# A nanobody against a Nocardia WXG100 protein

The surface this nanobody covered was formed by neighbouring helices and the loops between them, with a small hydrophobic patch bordered by charged side chains. It belonged to a WXG100 family type VII secretion target from Nocardia. Every structure and every effect on binding described here was computed, not measured.

Target sequence: MSEIEVYTEKLRTAAGDNEAVQGGLRGIIRAAENAFAVGTAAWGDDKFGAQFAEGPDGFNARMKNLIEGAESMAESYKEQAKGQYNGAKALDNAEDAGTLGFQT

Starting nanobody: DVQLVESGGGLVQPGGSLRLSCAASGDITKIFMTGWYRQAPGKQRELVATIFRNRSIYYADSVKGRFTISRDNAKNTVYLQMNSLRPEDTAVYYCNAGFEQGNSYIRSYWGQGTLVTVSS

Predicted starting complex, target first:
Amino acid sequence: MSEIEVYTEKLRTAAGDNEAVQGGLRGIIRAAENAFAVGTAAWGDDKFGAQFAEGPDGFNARMKNLIEGAESMAESYKEQAKGQYNGAKALDNAEDAGTLGFQT
Amino acid sequence: DVQLVESGGGLVQPGGSLRLSCAASGDITKIFMTGWYRQAPGKQRELVATIFRNRSIYYADSVKGRFTISRDNAKNTVYLQMNSLRPEDTAVYYCNAGFEQGNSYIRSYWGQGTLVTVSS
């Protein structure tokens, strides 16, 4: 196996790992969204429950921040995996065409 | 201030359908989630369906396949289409919206409720 083939295989493996991290973050998002929705039923319109949930450090703000932070991270991992797959594909295409000799 | 206006409740026979509407006033870009909750006499309020700003949708197991939540952003309105209604769906249905205030603060607003009665 050539060093270029080993390198492209490593890129695809790293891209797969980044996709797995994205998948885990999507699971965290779903769990946090469900907790937000279910918690809303428990608080109701009771002033005591509303004060617990609605403050800047309250349950709602914490879940929103978790959801949005995880979404931003998941998008970052998705884009990194995409770039790694595209990089591996570009190297495969360049090797097939002999173009790698021009890039030295 | 934000107000939620619910409509569409009523009396319906088992197997029938109703469509609930929840129109929100205020800046719709601030809505983080909108959901439908219900409370039957002597029961705790429970989640029915919710839709998030990122379009995630969740249903209670008891309504999956029968109820559909949707959002019309142009009208700032969330709908609950209720099909194949059963007597156990009888409850007061409440619309809830979480509005983003400054600094990630989310205020929860509730409608006054609309009664749905499923009875033969």

Numbering runs sequentially along each chain, not by an antibody scheme. Replacements were always in the binder, and each variant was built on and compared with the best so far, the working design.

## S104N + I106V

We began in CDR3, where S104 hydrogen-bonded to target N65 and I106 rested against target F36, N60 and K64. The variant came out ahead in the prediction and became the working design.

N104 formed a backbone hydrogen bond with target D57. V106 kept the isoleucine's partners, reached target A61 and bonded to N60 through the backbone. The loop may have seated better, though neither replacement could be credited alone.

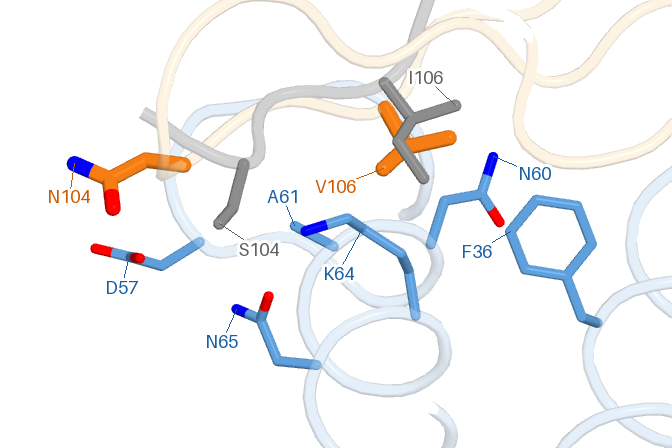
S104N + I106V near target F36, D57, N60 and K64, with old side chains gray, new ones orange and target residues blue. Throughout, dashed lines are the polar contacts of just the one model drawn; the discussion ignores those that don't recur across predictions.

## R53S

In CDR2, R53 formed a salt bridge with target E68. With serine there, the prediction put the variant behind, and arginine stayed. S53 found no lasting partner, probably because it was short and had no charge to offer the glutamate.

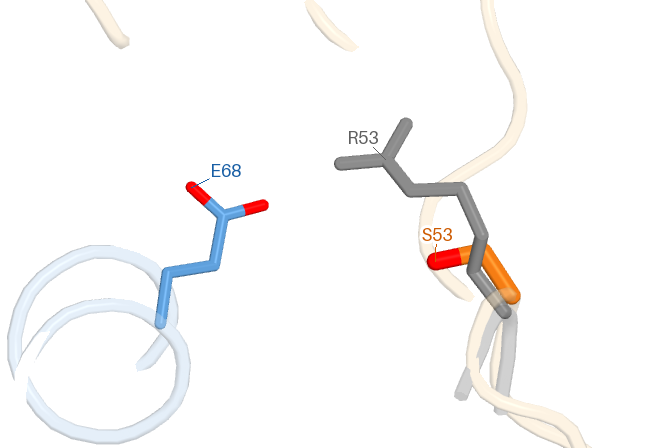
R53S beside target E68.

## F52N

Next door, F52 lay against target E33 and F36. This variant came out behind in the prediction and was dropped.

N52 hydrogen-bonded to target E71 but left F36. The pose shifted, and binder Y37 lost its hold on target A37 and T40. A polar bond apparently could not make up for the ring's packing.

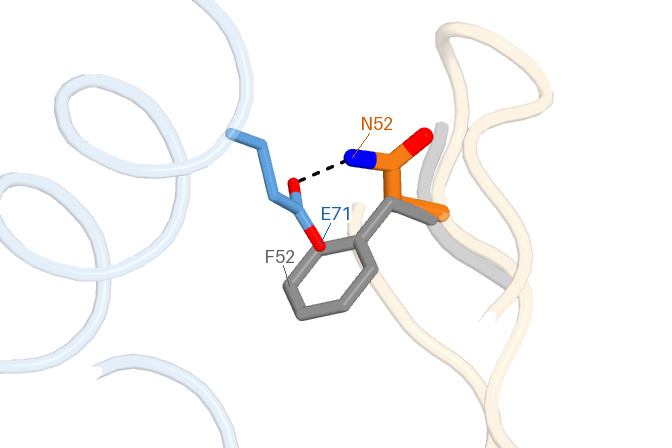
F52N near target E71, with the old binder laid onto the new pose.

## R53S + N54L

Here the serine returned along with a replacement of N54. R53 paired with target E68, while N54 hydrogen-bonded to target E33 and E71. The pair fell far behind in the prediction and was discarded.

No reliable pose emerged. Since R53S alone had cost less, the leucine probably added to the damage by putting a nonpolar group between two carboxylates.

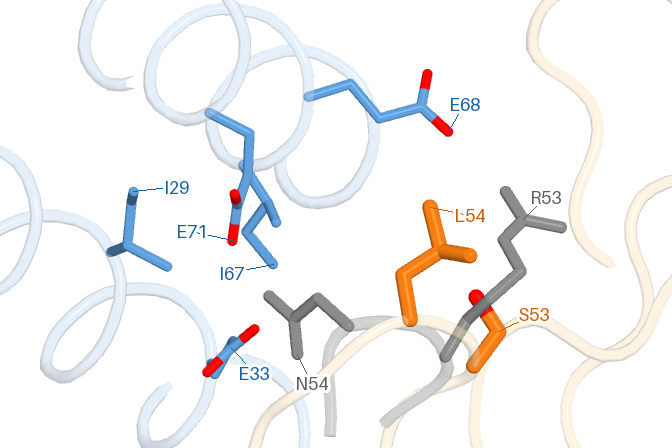
R53S + N54L with target E33, E68 and E71.

## S108N

Back in CDR3, S108 only grazed target T40, E54 and N60. Asparagine came out ahead in the prediction and was carried forward. N108 settled against E54 and made a backbone hydrogen bond with it, suggesting that the larger residue helped secure this loose stretch.

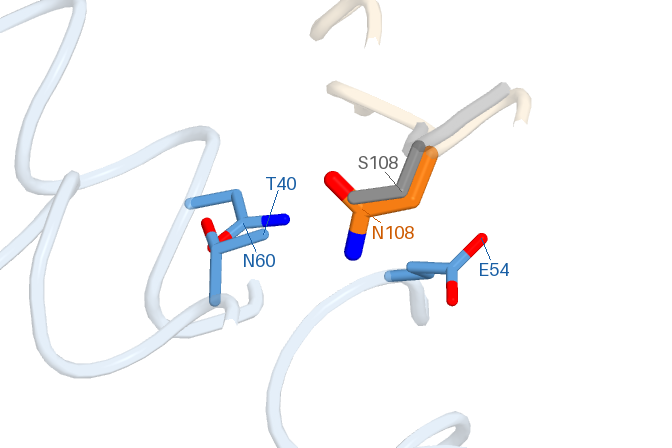
S108N among target T40, E54 and N60.

## F52E + N96H

F52 sat on target E33 and F36, while N96 in CDR3 hardly reached target T40. The prediction left this combination behind, so neither replacement was kept.

H96 met target F36 and A37, but the pose moved and E52 lay near target E33 and E71. Repulsion and the missing ring were plausible causes, though the histidine's share was unknown.

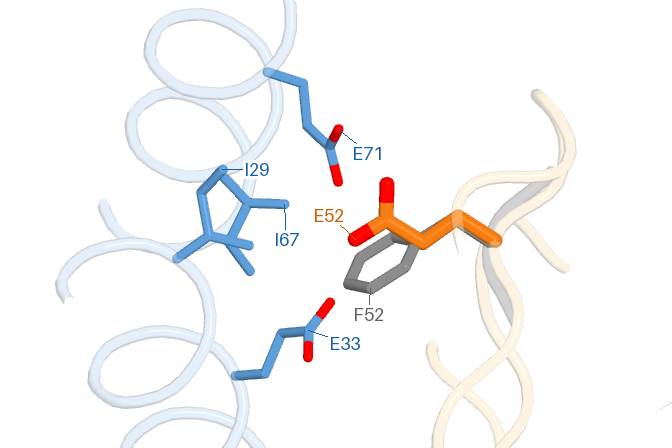
F52E near target E33 and E71, with the old binder laid onto the new pose.

## Y58H + N108Y

Y58 in CDR2 leaned on target R30 and E33, hydrogen-bonding to both, and N108 held target E54. The variant finished behind in the prediction and was set aside.

H58 kept the E33 bond and touched target N34, but lost the bond to the R30 backbone. Y108 still bonded to E54 and spread over target F36, T40 and N60, while binder V106 lost F36. The bulky ring may have crowded its neighbour, but the two effects could not be separated.

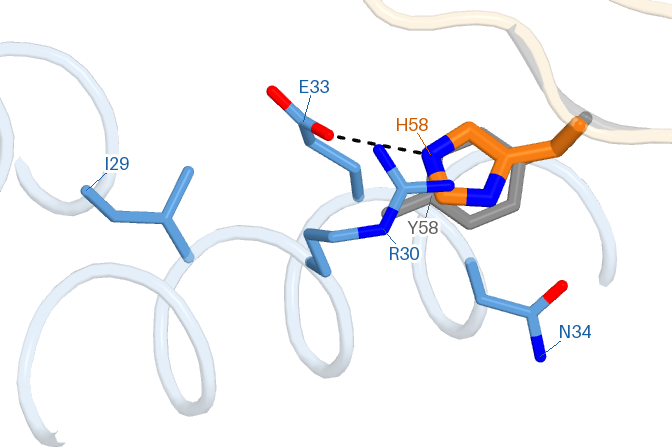
Y58H beside target R30, E33 and N34.

## F32N

In CDR1, F32 nestled among target F36, K64, I67 and E68. Asparagine landed far behind in the prediction, and phenylalanine remained. The complex had no dependable pose, likely because a small amide could not cover the nonpolar surface of F36 and I67.

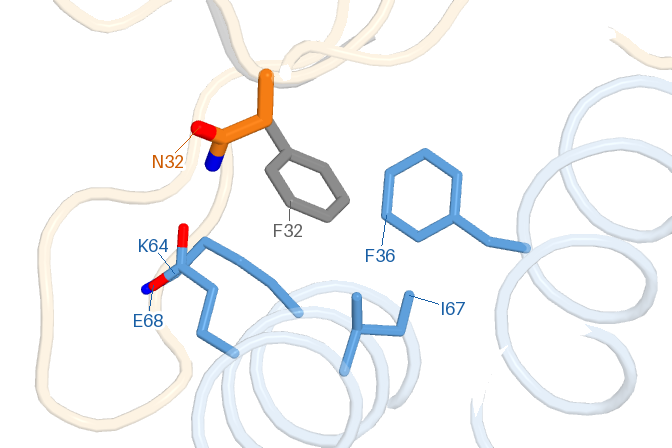
F32N with target F36, K64, I67 and E68, the variant laid onto the earlier design's pose.

## F52Y + N54D + E100D

F52 contacted target E33 and F36, N54 bonded to target E33 and E71, and E100 in CDR3 formed a salt bridge with target K64. Together, the replacements came out far behind in the prediction and were dropped.

There was no trustworthy pose to inspect. An aspartate between two glutamates was a natural suspect, but either companion could have contributed.

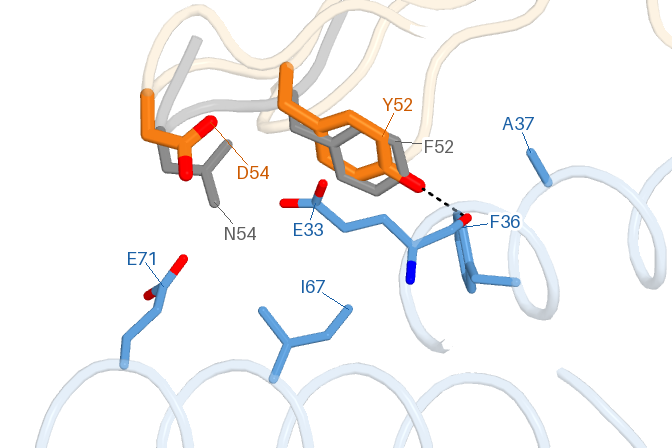
F52Y + N54D with target E33, F36 and E71.

## S56N + Y105T + R107Y

S56 in CDR2 hydrogen-bonded to target E33. In CDR3, Y105 lay over target G55 and P56, and R107 just brushed target E54. The prediction placed this variant ahead, and all three replacements entered the working design.

N56 kept the E33 bond and fitted more closely against that residue. T105 hydrogen-bonded to the backbone of E54 and G55, and Y107 rested on E54. A small hydroxyl side chain may have suited this exposed backbone, although the gain belonged to the set as a whole.

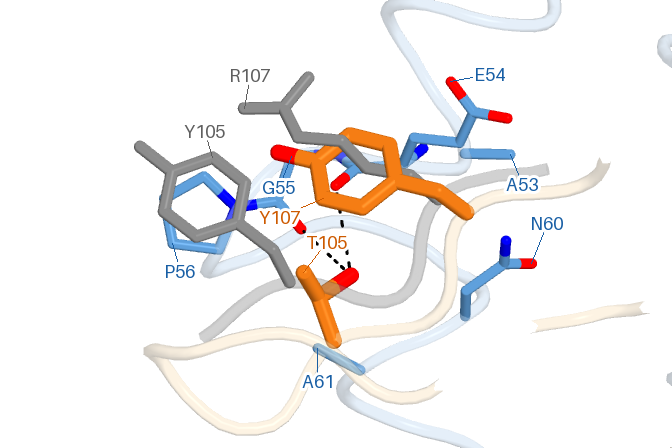
Y105T + R107Y along target E54, G55 and P56.

## N96T + E100D + V106S

N96 skimmed target T40, E100 paired with target K64, and V106 touched target F36, N60 and K64. This variant trailed in the prediction and went no further.

T96 stayed marginal, and D100 preserved the salt bridge. S106 gained a backbone bond with target G55 but gave up F36 and K64. That lost nonpolar contact was a possible cause, though it was not tested alone.

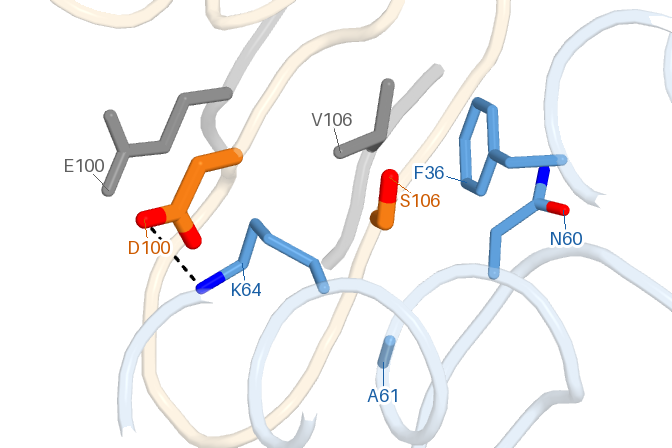
E100D + V106S near target F36, N60 and K64.

## F52H

Histidine offered a smaller, polar ring where F52 met target E33 and F36. It came out far behind in the prediction, and phenylalanine stayed.

H52 hydrogen-bonded to target E33 and E71 and abandoned F36. The pose shifted, and binder F32 lost target I67. Being aromatic was apparently not enough.

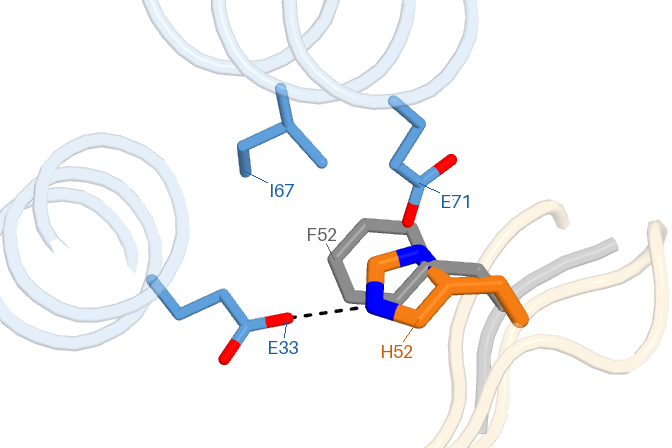
F52H near target E33 and E71, with the old binder laid onto the new pose.

## G98A

G98 in CDR3 had no persistent contact with the target. Alanine came out about level in the prediction, so the working design kept glycine. The new methyl group reached target F36 while binder V106 lost it, which may have amounted to an even trade.

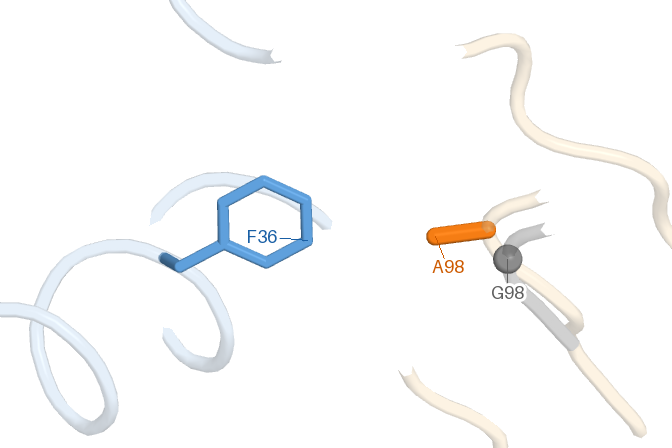
G98A beside target F36.

## F52L + E100D

The starting contacts were F52 on target E33 and F36, and E100 on target K64. In the prediction the pair ended up behind, and it was not adopted.

D100 again held the salt bridge, while L52 touched E33 without reaching F36. Leucine may have lacked the ring's breadth, though a cost from the aspartate could not be excluded.

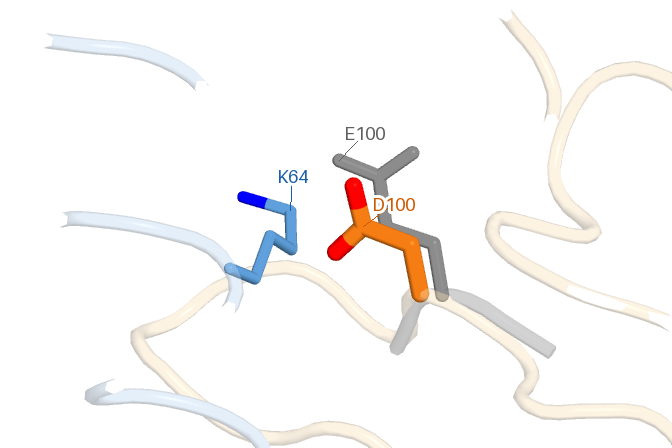
E100D beside target K64.

## F52R

This replacement brought a positive charge to where F52 rested on target E33 and F36. The prediction put it far behind, and it was discarded.

R52 formed salt bridges with target E33 and E71 and touched target I67. Yet F36 was lost, the pose moved, and binder Y37 let go of target T40. Even complementary charge seemed a poor substitute for the original fit.

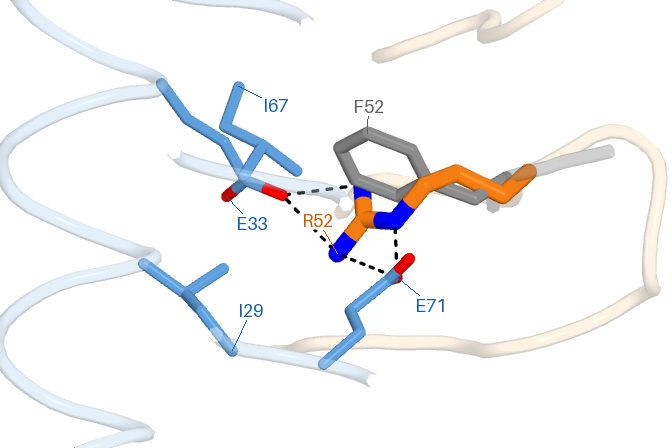
F52R with target E33, I67 and E71, the old binder laid onto the new pose.

## F32P

F32 now lay against target F36, K64 and I67. Proline came out behind in the prediction and was not kept. P32 made no steady contact, so, as with asparagine, the likely cost was leaving the hydrophobic patch without its ring.

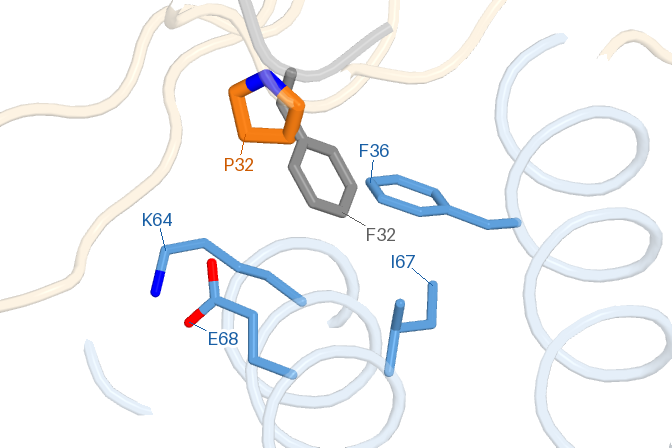
F32P near target F36, K64 and I67.

## What the target wanted

The best design carried S56N + S104N + Y105T + I106V + R107Y + S108N. It came out far ahead of the start in the prediction, with moderate confidence in its modelled interface.

Final nanobody: DVQLVESGGGLVQPGGSLRLSCAASGDITKIFMTGWYRQAPGKQRELVATIFRNRNIYYADSVKGRFTISRDNAKNTVYLQMNSLRPEDTAVYYCNAGFEQGNNTVYNYWGQGTLVTVSS

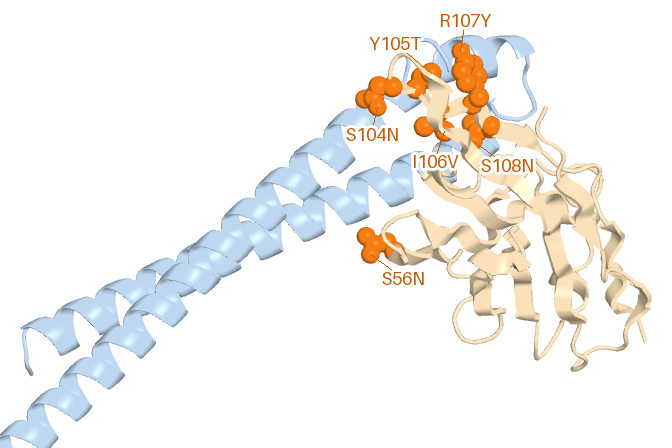
The final complex, with the target pale blue, the binder pale orange and side chains that differ from the start as orange spheres.

The predictions favored a nonpolar core around target F36, with phenylalanine at binder positions 32 and 52 and valine nearby at 106. Around it, they favored binder R53 facing target E68, and neutral hydrogen-bonding side chains at 54, 56 and 58 facing target E33, with N54 also reaching target E71. Binder E100 paired with target K64, while framework Y37, R45 and W110 covered the target from A37 to D45, although the framework was never varied.

The room for predicted improvement lay mainly in CDR3 positions 104 to 108, where small or amide side chains and a tyrosine at 107 followed the target from E54 to N65, often through backbone hydrogen bonds. The predictions argued against removing the charge at 53 and, less directly, against leucine or aspartate at 54. Above all, they disfavored giving up either phenylalanine, even when the newcomer brought hydrogen bonds or salt bridges of its own.